The target is a histidine phosphatase family protein from Eubacteriales Family XIII. Incertae Sedis. Its site combines a leucine-rich stretch near the N-terminus with an aromatic surface bordered by charged residues.

Target sequence: MHWRYCRLLSSDLRTGHPCKPYNWRNFNMNRILLIRHGSTPGNMQKRYIGITDEALSPEGMAQIRELSSELMSEQNYQNKQMDRIIVSPLKRAVQSAEILFPERLLITEDSLRETNFGIFEGKNAREISEDPLLQEKYSAWLDSMCQSPVPGGDSIEQFKEATCRAFLGQVSYLEEGESAAFVIHGGSIMAIMERFGFPHHDYYYYHVDNGKFIECLWDGTTLEITGGALCS

Starting minibinder, 73 residues: MSIREQVKELVKKARKSLRMIYGDEFDDIIDEFEDIANDDDASDEELEELLEFLQELRDKLEDYFASVYTGDQ

Predicted starting complex, target first:
Amino acid sequence: MHWRYCRLLSSDLRTGHPCKPYNWRNFNMNRILLIRHGSTPGNMQKRYIGITDEALSPEGMAQIRELSSELMSEQNYQNKQMDRIIVSPLKRAVQSAEILFPERLLITEDSLRETNFGIFEGKNAREISEDPLLQEKYSAWLDSMCQSPVPGGDSIEQFKEATCRAFLGQVSYLEEGESAAFVIHGGSIMAIMERFGFPHHDYYYYHVDNGKFIECLWDGTTLEITGGALCS
Amino acid sequence: MSIREQVKELVKKARKSLRMIYGDEFDDIIDEFEDIANDDDASDEELEELLEFLQELRDKLEDYFASVYTGDQ
């Protein structure tokens, strides 16, 4: 097989790209951090954890403490002064926010919760494979790039719509030059960035790992990535 | 279904999946696979090699889509 194709089979399917650093000349925009909570025990076991309300694992807490060191470094001290901190109601997000922003007021936004994975909630691929009827539905779902409906779960389109409406509602409270941190989920970040990201990319382009973040500038209409994951 | 038809189906699927992740970054490579699939002079050995590669790519992309939701790789 030709060497130029080897990248398609590599374990790292994403590459970073150059980002514009934030600077003081953009003070009429809003600085936004989109932060994915740390890992839970279910995440460590490759389980689907949506509405299942797990706390952070010890590994997840360590991820968030490492993130805190990065975000609160001397050169990034302004992150201690975020004007608003919005959080998913789920334990893993609240705990992550408490580690990152100790003693700060957290604004809970119910519609920034993770999607409900329905019949897959709490299960991993092995447990799914032990039930042939469940495996059949799982195979079809994977074949749809995880976009088709899951019995007992959320519609992906309704999830995206609710998430984006909640994001717009929360940023509407920001005055020019104010900042916000969102401590939320992988699906929520992808939904927000697919809708508002500039230049536009499709949903999975915006995947970030547990305990990682995207820094953006919000101009009232679009989010432009300026730092964090997806930056080289 | 013929090897060629299987290859064409997997090329179409790969293009859709890769675009959802990378945008157009790999379009040139997928265009080359499509050209091979449409080339009446492509050998059976060439098509079989491409089929095997595309099957491996499909499996990798499905694992990636699952990993997006389950957590870190």

All structures and outcomes here are computed, and none has been confirmed by experiment. Each trial mutates the template, meaning the best binder so far.

## Trial 1

Problem: Binder E62, in helix 3, rests on target L142 near the negatively charged D143. What does E62→H do?

Solution: Predicted binding is improved, and H62 enters the template. Histidine keeps the L142 contact and hydrogen-bonds to D143, probably replacing repulsion with attraction.

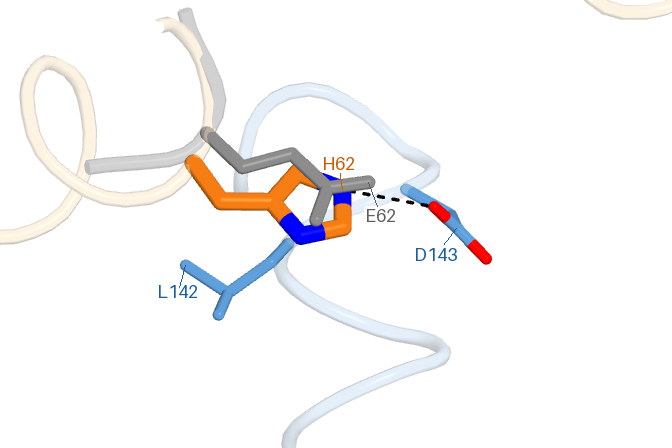
E62→H beside target L142 and D143, with the old side chain gray, the new one orange and target residues blue. Only one of the repeated predictions is pictured each time, with dashes for its possible hydrogen bonds; the discussion ignores those that don't recur across predictions.

## Trial 2

Problem: Binder F26, in helix 2, lies against target R7, L8 and L13. How does F26→A fare?

Solution: It ranks worse and is dropped. Alanine makes no lasting target contact, and binder I29 and E32 lose contacts with target Y5, suggesting that the ring helps seat this helix.

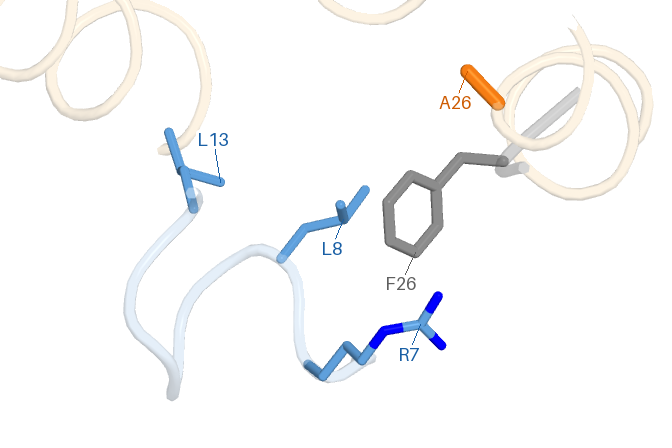
F26→A with target R7, L8 and L13.

## Trial 3

Problem: Binder F26 touches target R7, L8 and L13, and F33 touches Y5 and L8. Binder Y64 hydrogen-bonds to target R14 and H207, while A66 grazes Y48, Y138 and L142. What follows from F26→Y, F33→L, Y64→F and A66→V?

Solution: The set comes out ahead in the prediction and becomes the template. Binder Y26 still meets target R7 and L8, L33 keeps Y5, and F64 settles against Y204 and H207. V66 remains peripheral. Better aromatic packing may contribute, but no mutation can be credited alone.

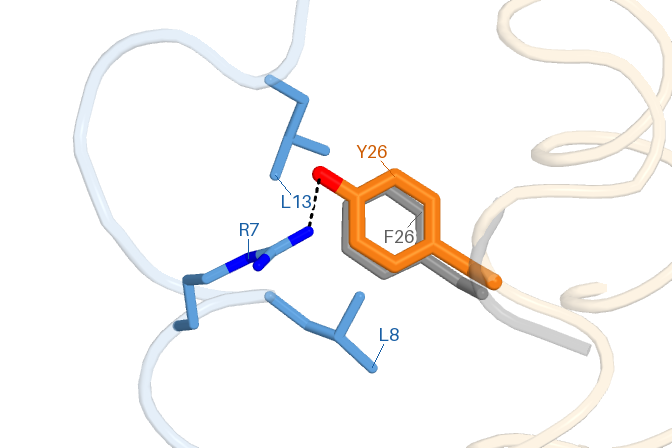
F26→Y with target R7, L8 and L13.

## Trial 4

Problem: Binder L33 and F53 share target Y5, with F53 also covering L8 and L9. Binder V66 makes only glancing contact, and D72 sits near the like-charged target D209. What do L33→M, F53→E, V66→N and D72→S do?

Solution: Predicted binding is essentially unchanged, so the template stays. Binder N66 hydrogen-bonds to target Y48 and Y138, and S72 to D209, while E53 lets go of L8 and L9. Gains and losses may cancel.

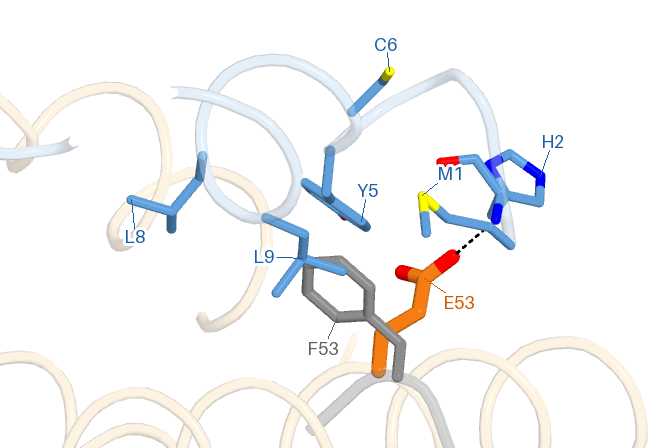
F53→E with target residues including Y5, L8 and L9.

## Trial 5

Problem: Binder L18 brushes target L8, E25 brushes R7 and T15, E32 bonds with R4 and Y5, and L57 covers L8 and L9. How do L18→M, E25→L, E32→H and L57→E fare?

Solution: They are predicted to be harmful and are discarded. Binder M18 and L25 gain packing, but H32 loses the bonds to target R4 and Y5, and E57 loses L9. Placing a charge against leucine is one plausible cost.

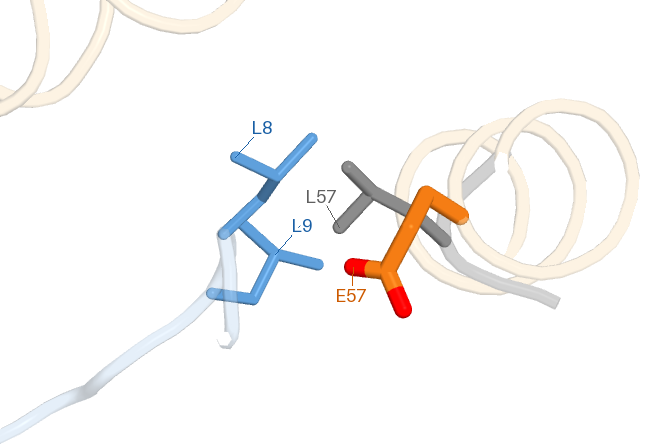
L57→E with target L8 and L9.

## Trial 6

Problem: Binder E56, in helix 3, leans on target L9. What does E56→Q do?

Solution: It is predicted to be harmless, without displacing the template. Glutamine makes the same contact, so the charge seems unimportant.

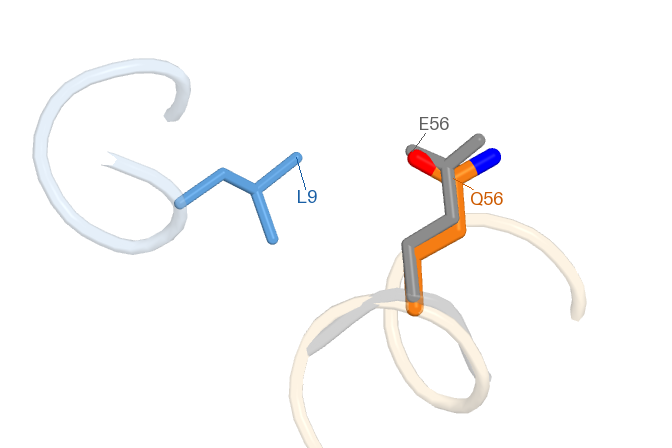
E56→Q with target L9.

## Trial 7

Problem: Binder V7, in helix 1, has no consistent target partner. What follows from V7→Q?

Solution: The design ranks about level, and the template keeps valine. Glutamine finds no partner either, which likely explains the result.

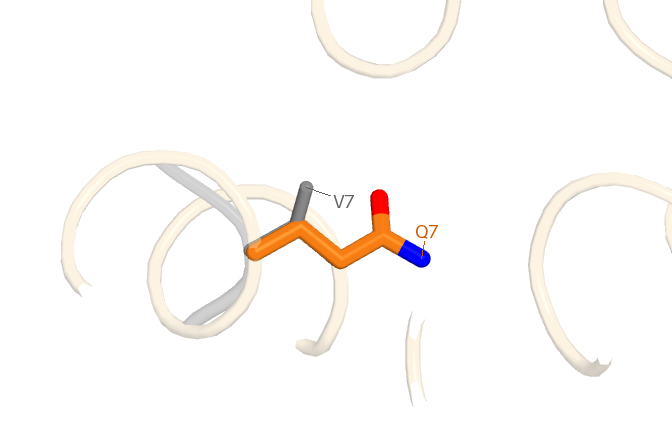
V7→Q, with no target residue near enough to draw.

## Trial 8

Problem: Binder K13, in helix 1, forms a salt bridge with target D143. The binder's loop residue Y22 rests on target L13 and R14. How do K13→L and Y22→N fare?

Solution: The pair is predicted to boost binding and joins the template. Binder L13 lies against target D143, and N22 hydrogen-bonds to T15. Other binder residues appear to inherit the old roles: R58 pairs with target D143, and I21 covers target L13 and R14. The two mutations' effects cannot be separated.

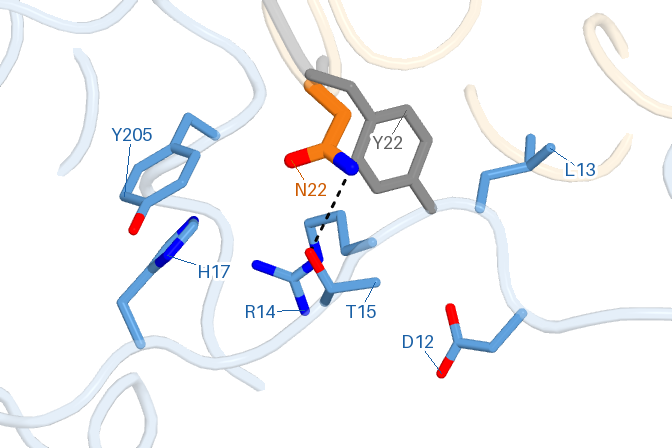
Y22→N with target residues including L13, R14 and T15.

## Trial 9

Problem: Binder K60, in helix 3, runs along target L8, L9 and L13 and hydrogen-bonds to the backbone of L9 and S11. What does K60→T do?

Solution: Predicted binding barely moves, and the template stands. Threonine retains only packing against L9, so lysine's other contacts seem dispensable.

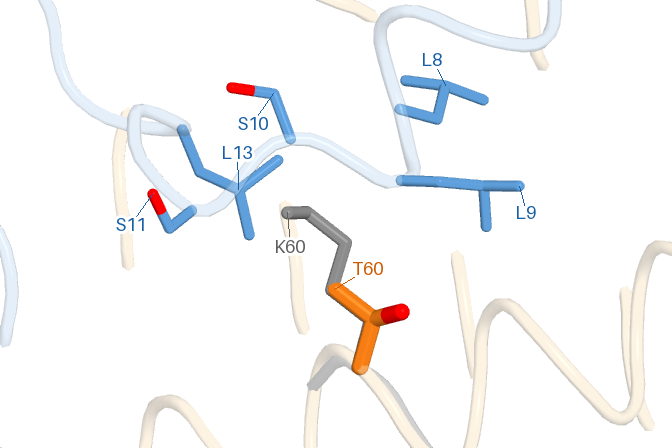
K60→T with target L8, L9, S10, S11 and L13.

## Trial 10

Problem: Binder T70, in helix 3, nestles against target K46, R47 and Y48 and makes a backbone hydrogen bond to N43. What follows from T70→M?

Solution: Predicted binding is sharply reduced, so threonine stays. Methionine keeps the packing partners but loses the N43 bond, perhaps because its longer side chain displaces the backbone.

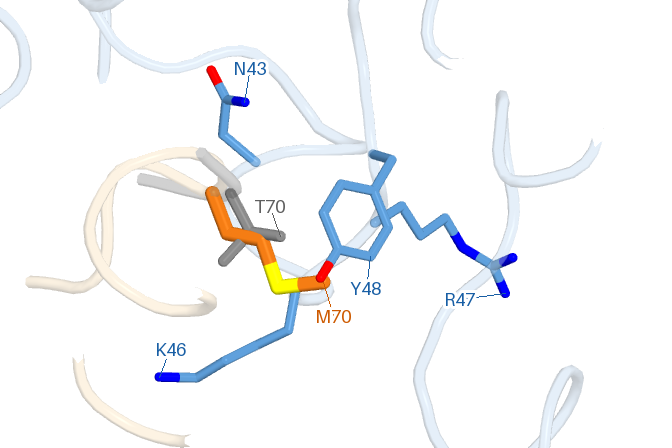
T70→M with target N43, K46, R47 and Y48.

## Trial 11

Problem: Binder V68 touches target M190, Y204 and H207, with a backbone hydrogen bond to R36. Binder E32 engages target R4 and Y5, L57 covers L8 and L9, and D72 skims K46 and D209. What do E32→R, L57→F, V68→K and D72→L do?

Solution: The set ranks far worse and is dropped. Binder F57 keeps its partners and L72 meets target D209, but R32 disengages and K68 loses R36 and M190. Binder M20 also loses its backbone bonds to target Y204 and Y205. A long, charged lysine may fit poorly in valine's niche, though the blame could be shared.

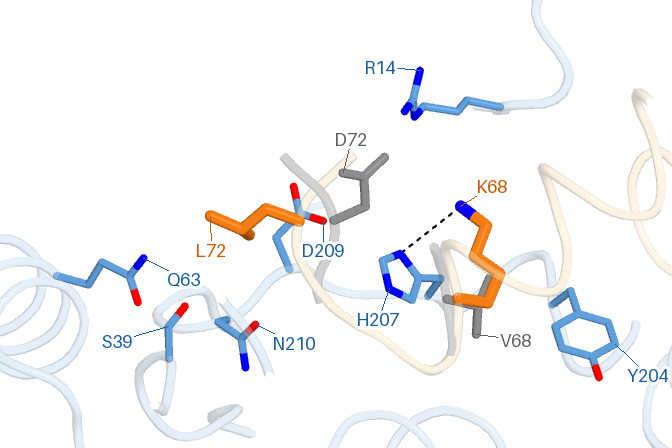
V68→K and D72→L with target residues including Y204, H207 and D209.

## Trial 12

Problem: Binder N22 hydrogen-bonds to target T15, L33 touches Y5, and F64 touches target L13 and Y204. Binder Q55 has no regular partner. How do N22→Y, L33→F, Q55→L and F64→Y fare?

Solution: They come out behind in the prediction and are not kept. Both tyrosines hydrogen-bond to the target backbone, but the T15 bond disappears and binder I21 leaves target L13 and R14. The added bulk may crowd this loop.

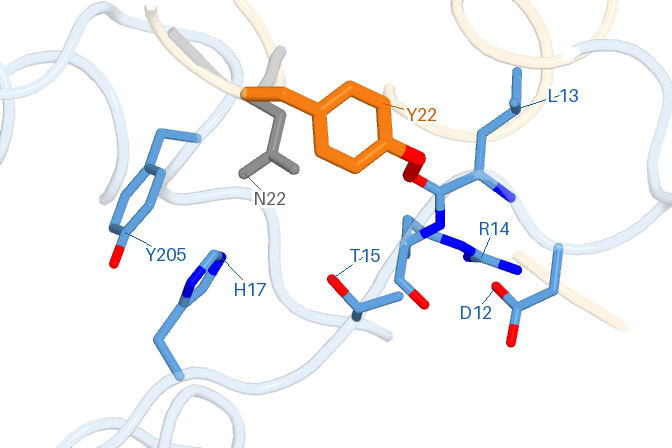
N22→Y with target residues including L13, R14 and T15.

## Trial 13

Problem: Binder V68, in helix 3, contacts target R36, M190, Y204 and H207. What does V68→A do?

Solution: The mutation is predicted to be roughly neutral, and the template stays. Alanine preserves the packing and the backbone bond to R36, suggesting that a small side chain suffices.

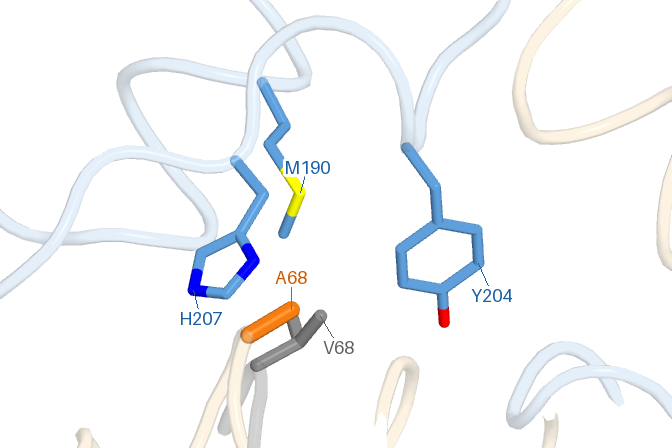
V68→A with target M190, Y204 and H207.

## Trial 14

Problem: Binder K60 touches target L8, L9 and L13 and bonds to the nearby backbone. What follows from K60→M?

Solution: It ranks about even with the template, which is retained. Methionine lies against target L9 and L13 without those hydrogen bonds, again implying that lysine's charged tip adds little.

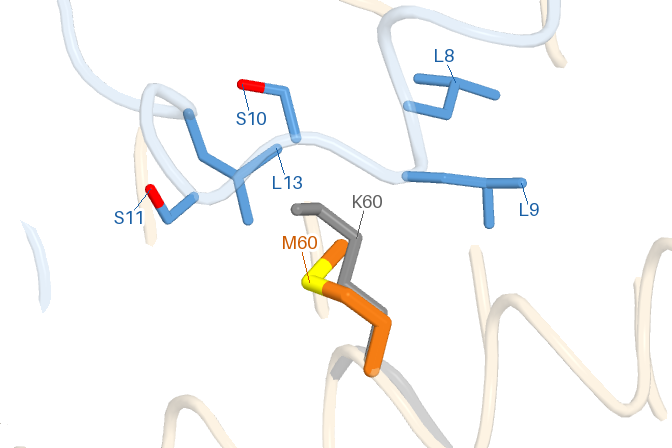
K60→M with target L8, L9, S10, S11 and L13.

## Trial 15

Problem: Binder I29, E32 and L33 gather around target Y5, with E32 also pairing with R4. Binder D72 grazes target K46 and D209. How do I29→M, E32→L, L33→Y and D72→A fare?

Solution: Predicted binding is practically unchanged, as is the choice of template. Binder L32 disengages and A72 stays marginal, but M29 finds target C6 and L8, and Y33 finds W3. This new packing may offset the lost contacts.

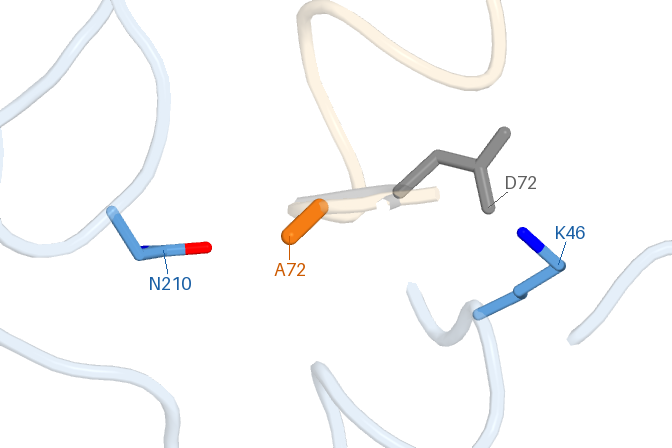
D72→A with target K46 and N210.

## Trial 16

Problem: Binder L50 and Q73 lack stable target contacts. Binder K60 lines the target's leucine-rich stretch, and T70 meets N43, K46, R47 and Y48. What do L50→S, K60→F, T70→S and Q73→T do?

Solution: Together they are predicted to diminish binding and are discarded. Binder T73 reaches target M44, F60 loses lysine's hydrogen bonds, and S70 keeps the N43 bond but gives up R47 and Y48. Since position 60 tolerates other replacements, thinner packing at 70 is a plausible cause, though it is not tested alone.

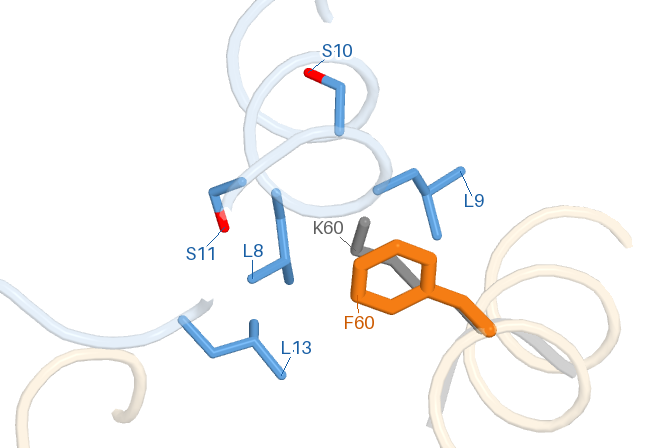
K60→F with target L8, L9, S10, S11 and L13.

## The resulting design

The best design is the template from trial 8, which ranks far better than the start. It carries K13→L, Y22→N, F26→Y, F33→L, E62→H, Y64→F and A66→V.

Final sequence: MSIREQVKELVKLARKSLRMINGDEYDDIIDELEDIANDDDASDEELEELLEFLQELRDKLHDFFVSVYTGDQ

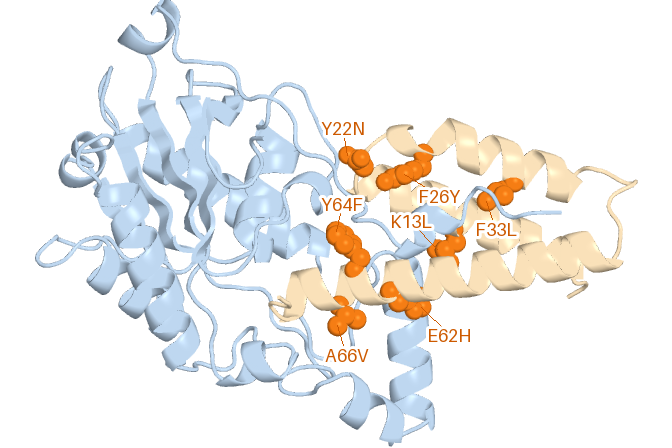
The final complex, with the target pale blue, the binder pale orange and side chains that differ from the start as orange spheres.

## What this target wants

The predictions favor an aromatic ring at binder position 26 against target L8, and a hydrogen-bonding histidine at 62 beside target D143. They also favor a small nonpolar residue at 68 and threonine at 70, with backbone bonds to target R36 and N43. Binder L13, N22, L33, F64 and V66 are favored only as parts of combinations.

In the modelled interface, binder M20, F65 and Y69 surround target Y204, although no trial mutates them, and binder F53 and L57 cover target L8 and L9. Binder positions 7, 56 and 60 tolerate the single mutations tried.

The predictions argue against alanine at 26, a negative charge at 62 and methionine at 70. With less certainty, they also disfavor serine at 70 and charged side chains at 57 or 68.